# Side-chain changes in a nanobody against a putative quinol monooxygenase

The target was a putative quinol monooxygenase from an unclassified Sphingomonas.

Target sequence: MRAKAEPRRAIRMYAKELSWRCAASLVLRTRPRVQVNKGNEAMAKVALLIEMNAKPGKEAEVEAFLAKEASLVAGEPGTLTWHAAKIEGETGVYRVFDTFVDEAARDAHLNGPAGQEFFDKAGELFSESKMSRLQVVAHK

Starting nanobody, numbered sequentially along the chain: DVQLVESGGGLVQPGGSLRLSCAASESLSDDDVIAWYRQGPGEQRELVAVIIFNDITYYADSVKGRFTISRDNAKNMVYLLMSNLRPEDTAVYYCNRGIGVPWGQGTQVTVSS

This is the structural model for those sequences.
């Protein structure tokens, strides 16, 4: 237990309907000026790196799955950035990198719809996967 | 490199229980994600259970409520407690911690009357 003193839940004391430009999946909503990296509430502190190899022939399904994951993540207030990409020059090799405001937000992502959908589909889509918890040491 | 060695398989009657063990050659970190997989005759290997960061778990629907994954970092062990076993649980069971780690020999579980 890492003393998470009830995370303020996010109360969201800091909600982000906003995403970082580069990280927002895609959409940019354009609300009143979006603040990024301002104040401590918006800074990414922790991250996940997920490495995945698609089963042969499942590449298109994996990419459709990743697009669905992006839409699920869009509803997560403590997930600040989310990117899914494939390795150039290799077939079926993908990486997802996500950043979060804190550990509680990362846990909420893993326990929420996006995490559950990932594990529900993993056996069907991936021959191998690996997940690493990360501390953010720099960002721009 | 950390090596993971499976053990604990055997022949068991339907409804029985077994505990599989996954022994690591070095200390596992809190960040290691360890999973059990199984491969039945003529089938592809499928995910059975995952333990993430010491305490977040996931189970395939086919084993929910019957299997429990757990971890003992002091002994460098991950366990799969299998209860209420059925013939369709017959498979070679493997543990692994992800990409780049070779699969071990596995441990055979046979559920037969």
């Amino acid at each position: 237990m890492r003393a998470k003193a009830e995370p303020r839940r996010a109360i969201r004391m800091y909600a982000k309907e906003l995403s970082w430009r580069c990280a927002a999946s895609l959409v940019l909503r354009t609300r009143p000026r979006v603040q990024v990296n301002k104040g401590n509430e918006a800074m990414a502190k922790v991250a996940l790196l997920i490495e995945m190899n698609a089963k042969p022939g499942k590449e298109a399904e994996v990419e459709a799955f990743l697009a669905k994951e992006a839409s699920l993540v869009a509803g997560e207030p403590g997930t600040l950035t989310w990117h899914a990409a494939k390795i150039e020059g290799e077939t079926g090799v993908y990486r997802v990198f996500d950043t979060f405001v804190d550990e509680a937000a990362r846990d909420a992502h893993l326990n929420g719809p996006a995490g559950q959908e990932f594990f529900d589909k993993a056996g069907e889509l991936f021959s191998e996967s690996k997940m690493s918890r990360l501390q953010v040491v720099a960002h721009k | 490199d950390v090596q993971l060695v499976e053990s604990g398989g055997g022949l068991v009657q339907p409804g029985g229980s077994l505990r599989l063990s996954c022994a690591a050659s070095e200390s596992l970190s809190d960040d290691d994600v360890i999973a059990w997989y199984r491969q039945g005759p003529g089938e592809q290997r499928e995910l059975v259970a995952v333990i993430i960061f010491n305490d977040i778990t996931y189970y395939a629907d086919s084993v929910k409520g019957r299997f429990t994954i757990s971890r003992d970092n002091a002994k460098n062990m991950v366990y799969l407690l299998m209860s209420n076993l059925r013939p369709e649980d017959t498979a070679v069971y493997y543990c692994n911690r992800g990409i780049g780690v070779p699969w071990g020999q596995g441990t055979q579980v046979t559920v037969s009357s």

Every structure and binding outcome described here was computed, not measured.

## Y58L

The first candidate put leucine in place of the binder's CDR2 residue Y58, which lay against target F119 and D120 and hydrogen-bonded to D120. Predicted binding stayed about the same, so the starting design remained the running best. In a shifted pose, L58 met target N111 and Q116, while binder V33 and L47 reached F119, perhaps compensating for the lost ring.

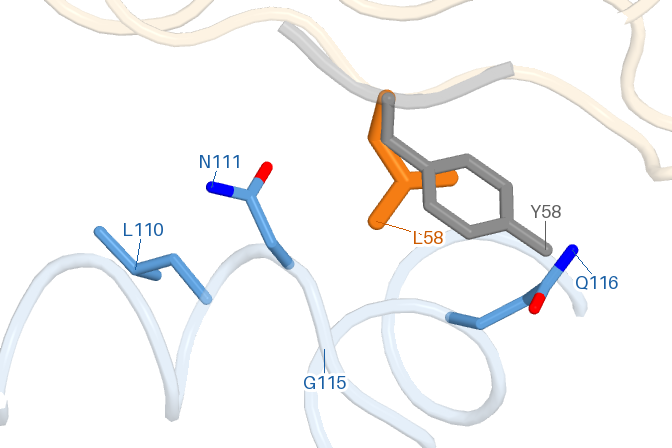
Y58L with the old binder laid onto the new pose: old side chain gray, new one orange, and target residues, including N111 and Q116, blue. Each close-up shows one of several predicted models, with close polar atoms joined by dashes; the text follows the consensus of the predictions, so the two can differ.

## F53P

Binder F53, in CDR2, rested on target L48, L110, M131 and R133. Changing it to proline gave a poorer predicted binder. No reliable pose emerged; proline may have been too small for this patch or distorted the loop.

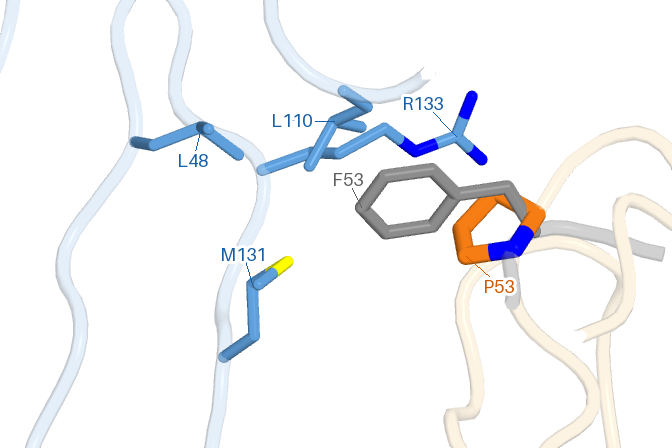
F53P overlaid on the earlier pose, with target L48, L110, M131 and R133.

## F53L

Leucine was next tried in place of F53, against the same largely nonpolar patch. This change was expected to hurt. The binder could not be placed with confidence, suggesting that hydrophobicity alone did not replace the ring's reach.

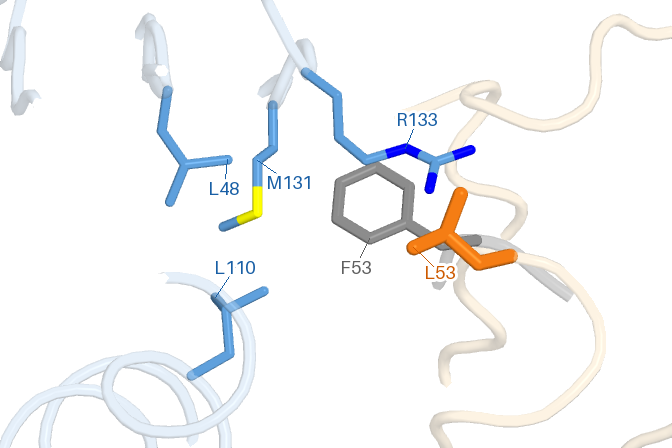
F53L overlaid on the earlier pose, with target L48, L110, M131 and R133.

## F53R

Arginine then replaced the F53 ring beside target L48, L110, M131 and R133. The modelled interaction held about level, and F53 stayed. R53 formed a salt bridge with target D107 but lay against the similarly charged R133, and the shifted pose cost binder I52 and I99 contacts. These effects plausibly cancelled.

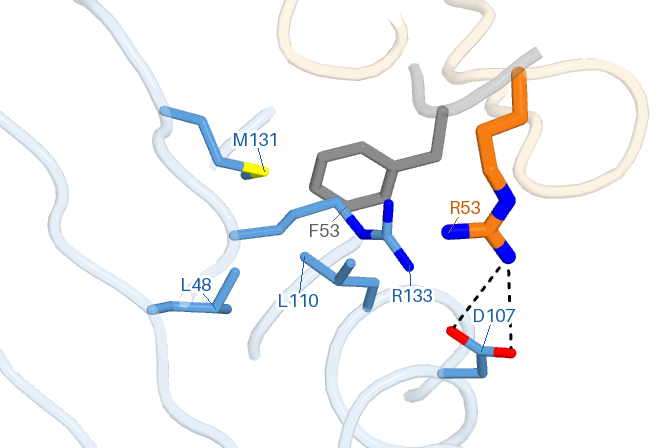
F53R with target D107, L110, M131 and R133.

## G98W

In the binder's CDR3, G98 only grazed target S129 and was changed to tryptophan. The modelled interaction got much stronger, making this the running best. The pose shifted, and W98 settled against target F118, F119, A122 and M131. Binder Y58 also gained target Q116, and binder I99 gained target A122 and S127. The large indole ring probably covered hydrophobic surface that glycine had left unused.

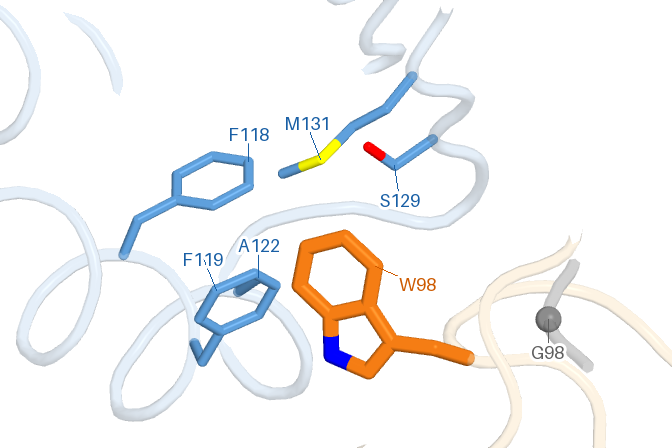
G98W with the old binder laid onto the new pose, beside target F118, F119, A122 and M131.

## I56Y

Binder I56, a CDR2 residue touching target D107 and L110, became tyrosine. The candidate was a far poorer predicted binder than the running best. Y56 hydrogen-bonded to D107 and touched target N111 but left L110, so a polar contact may have been a poor trade for a nonpolar one.

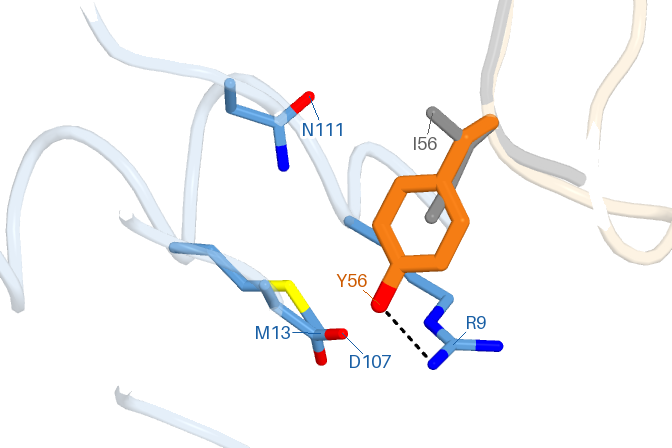
I56Y with the old binder laid onto the new pose, near target D107 and N111.

## Y58R

Arginine replaced binder Y58, which now contacted target Q116, F119 and D120, still hydrogen-bonding to D120. The modelled interaction got weaker. R58 hydrogen-bonded to Q116 and the backbone of target L110 and N111, while binder V50 lost F119. Leucine had also given up D120 without penalty, so uncompensated loss of F119 contact seemed the likelier cause.

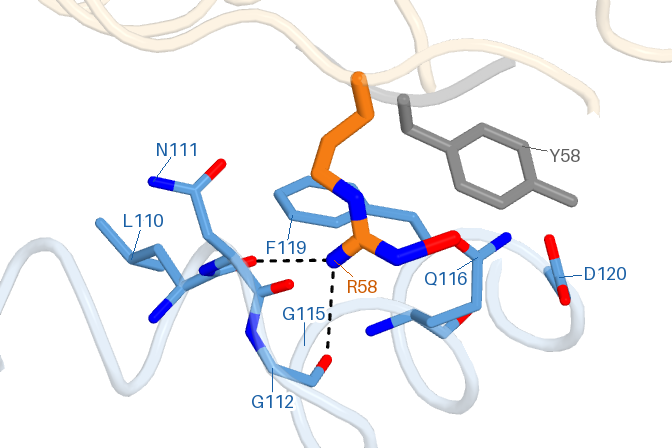
Y58R with target L110, N111, Q116, F119 and D120.

## D31E

The binder's CDR1 residue D31, salt-bridged to target R133, was lengthened to glutamate. This was expected to help, and it joined G98W in the running best. E31 only brushed target M131, S132 and R133, and binder I99 lost target S129. These contacts did not explain the gain.

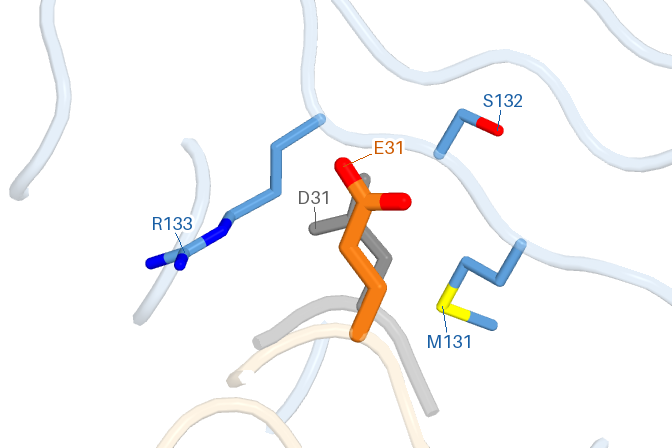
D31E with target M131, S132 and R133.

## Y59F

Binder Y59, in CDR2, had no consistent target contact and was changed to phenylalanine. Predicted binding was essentially unchanged, and tyrosine was retained. F59 made no lasting contact either, so the hydroxyl probably mattered little.

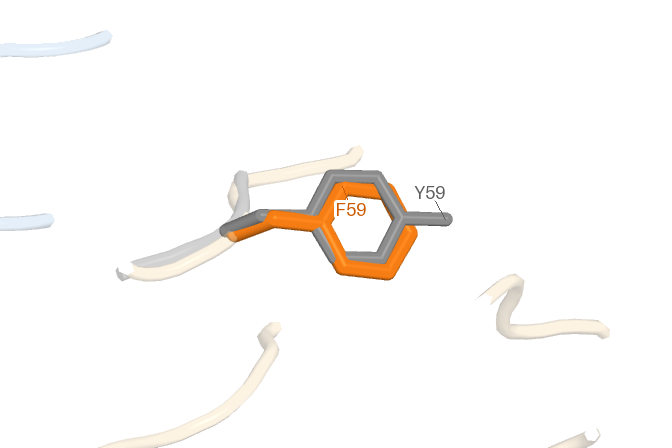
Y59F, with no target residue near enough to draw.

## V50Y+F53V+I56Q

This candidate changed three CDR2 residues. V50 had touched target F119; F53, target L110, M131 and R133; and I56, target D107, L110 and F119. The result was a much poorer predicted binder. It had no dependable pose, possibly because the nonpolar face of CDR2 was disrupted, though no single change could be blamed.

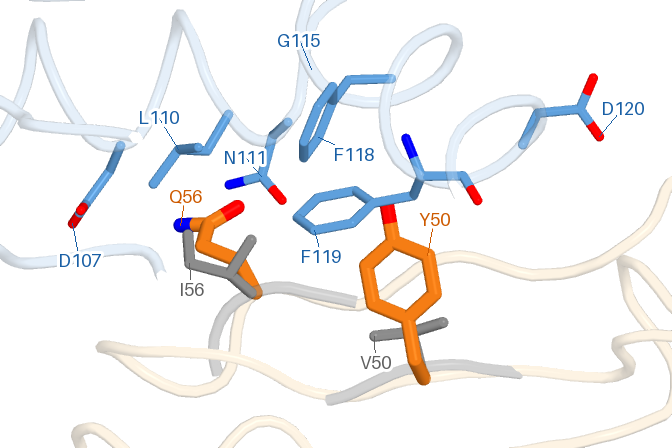
V50Y and I56Q overlaid on the earlier pose, with target D107, L110 and F119.

## Y58R in the D31E background

Arginine again replaced binder Y58, which still met target Q116, F119 and D120. This time the modelled interaction got far weaker. R58 hydrogen-bonded to Q116 and the target's N111 backbone. Although binder W98 and I99 gained contacts, binder D30 lost its salt bridge to target R133, and binder I52 and I56 lost target M131 and F119, respectively. These wider losses may have deepened the penalty.

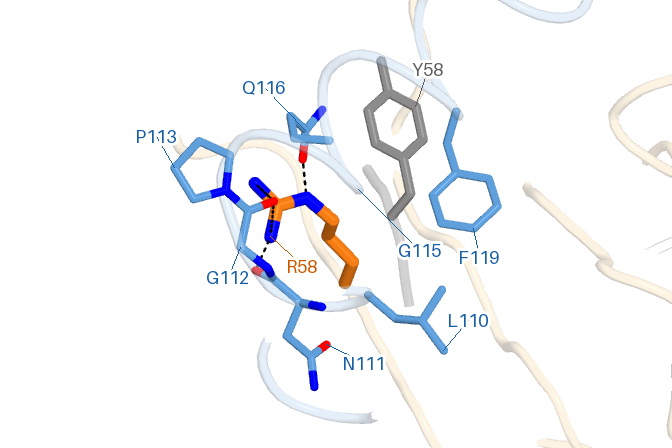
Y58R with target N111, Q116 and F119.

## I99V

CDR3 residue I99, lying along target A122, F126, S127 and E128, was shortened to valine. The change was expected to make little difference and was not kept. In a shifted pose, V99 held those contacts and added target S129, while binder V50 lost target F119. A smaller aliphatic group apparently sufficed.

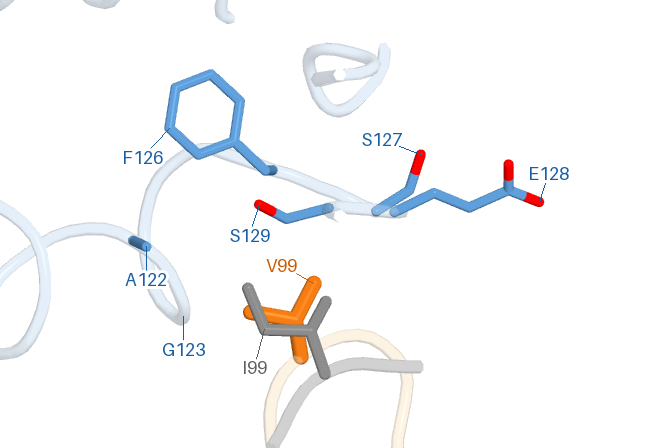
I99V with target A122, F126, S127, E128 and S129.

## E31Y

Tyrosine replaced binder E31, which had only skimmed target M131, S132 and R133. Predicted binding fell sharply. The pose moved, Y31 scarcely reached R133, and binder I52 and I56 lost target M131 and F119, although binder I99 regained target S129. An acidic residue near R133 may have helped orient the binder.

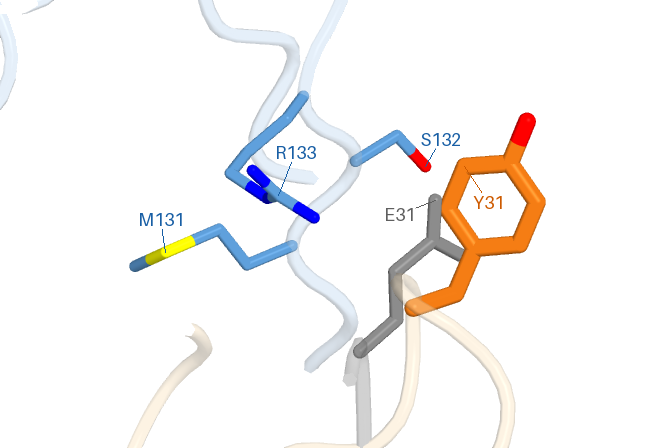
E31Y with target M131, S132 and R133.

## D30E+W98F+G100L

Before these changes, CDR1 residue D30 formed a salt bridge with target R133. In CDR3, W98 lay on target F118, F119 and A122, and G100 had no stable contact. Together the changes were expected to hurt. F98 kept the tryptophan's partners and added target S129, L100 met target E128, and binder E31 took over the salt bridge from position 30. Contacts lost by binder I52, I56 and T57 may have outweighed this, but the changes were not tested separately.

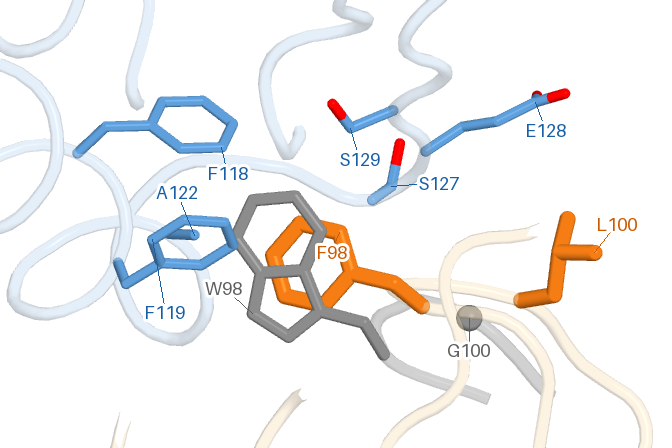
W98F and G100L with target F118, F119, A122 and E128.

## Y59N+W98Q+G100Y

Here binder W98, seated on target F118, F119 and A122, was changed along with Y59 and G100, neither in regular contact. A far poorer predicted binder resulted. No trustworthy pose was found. Polar glutamine facing a hydrophobic patch was a plausible cause, though not an isolated one.

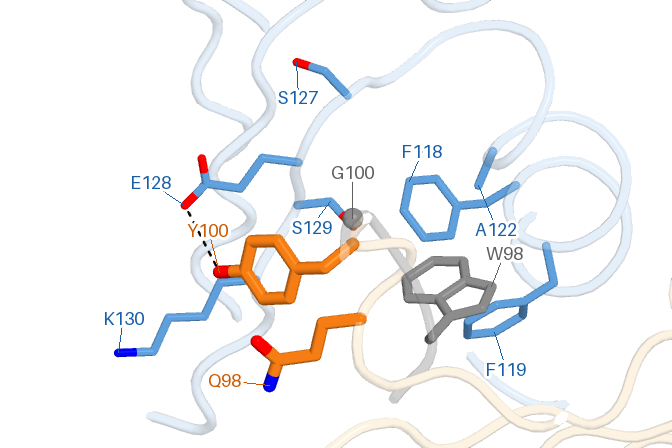
W98Q and G100Y with target F118, F119, A122 and E128.

## I52L+Y58R+W98G

All three binder residues changed here had touched target F119. I52 also met target M131; Y58, target Q116 and D120; and W98, target F118 and A122. The modelled interaction became much weaker. The pose was uncertain, but the decline was consistent with undoing G98W and repeating Y58R; the effect of I52L remained unknown.

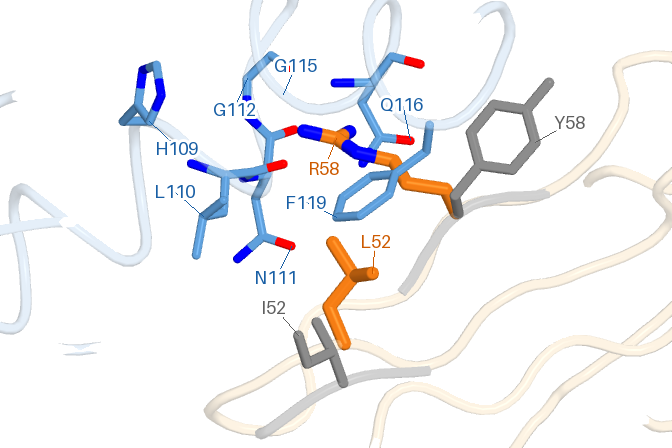
Y58R and I52L overlaid on the earlier pose, with target L110, N111, Q116 and F119.

## I99L+G100A+V101D

Of these CDR3 residues, only I99 had steadily engaged the target, at A122, F126, S127 and E128. The candidate was a better predicted binder and became the running best. L99 touched target A122, E128 and S129, while A100 and D101 made no persistent contact. The contacts offered no clear explanation, and no one change could be credited.

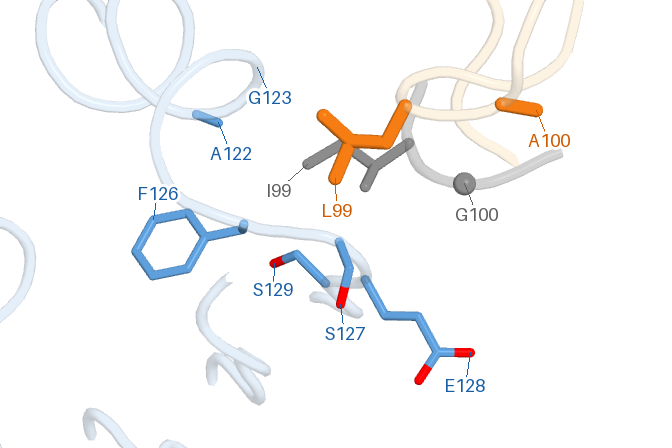
I99L and G100A with target A122, F126, S127, E128 and S129.

## D31E+G98W+I99L+G100A+V101D

The overall best design carried these five changes. It was a far better predicted binder than the start, with a confidently modelled interface.

Final sequence: DVQLVESGGGLVQPGGSLRLSCAASESLSDEDVIAWYRQGPGEQRELVAVIIFNDITYYADSVKGRFTISRDNAKNMVYLLMSNLRPEDTAVYYCNRWLADPWGQGTQVTVSS

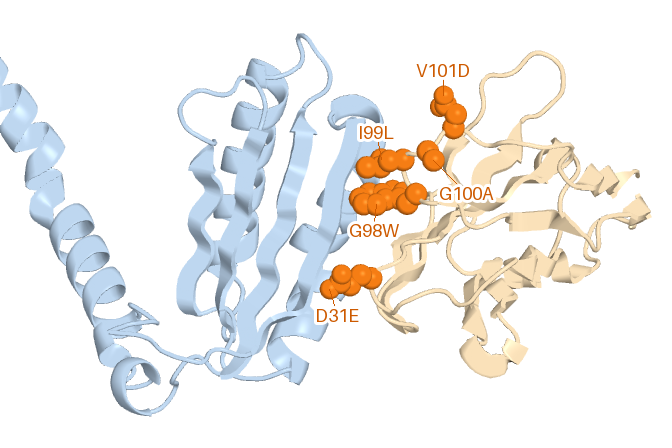
The final complex, with the target pale blue, the binder pale orange and the changed side chains as orange spheres.

## What the predictions favored

The predictions favored broad nonpolar coverage of the target around F119. The clearest gain came from tryptophan at binder position 98, against target F118, F119 and A122. An aliphatic residue suited position 99 beside it.

In CDR2, the preferred set was aliphatic V50, I52 and I56, on target F119, M131 and L110 respectively, with aromatic F53 and Y58. F53 spanned target L110, M131 and R133, while Y58 covered F119 and hydrogen-bonded to target D120. The binder's T57 backbone hydrogen-bonded to target Q116. Arginine at 53 and leucine at 58 were tolerated in the starting design without benefit. In CDR1, acidic residues were favored near target R133, with D30 forming the salt bridge and glutamate preferred at 31.

The models argued against proline or leucine at binder position 53, tyrosine at 31 or 56, and arginine at 58. Every combination that removed W98 also weakened predicted binding, and new hydrogen bonds at 56 or 58 did not appear to repay lost nonpolar contact.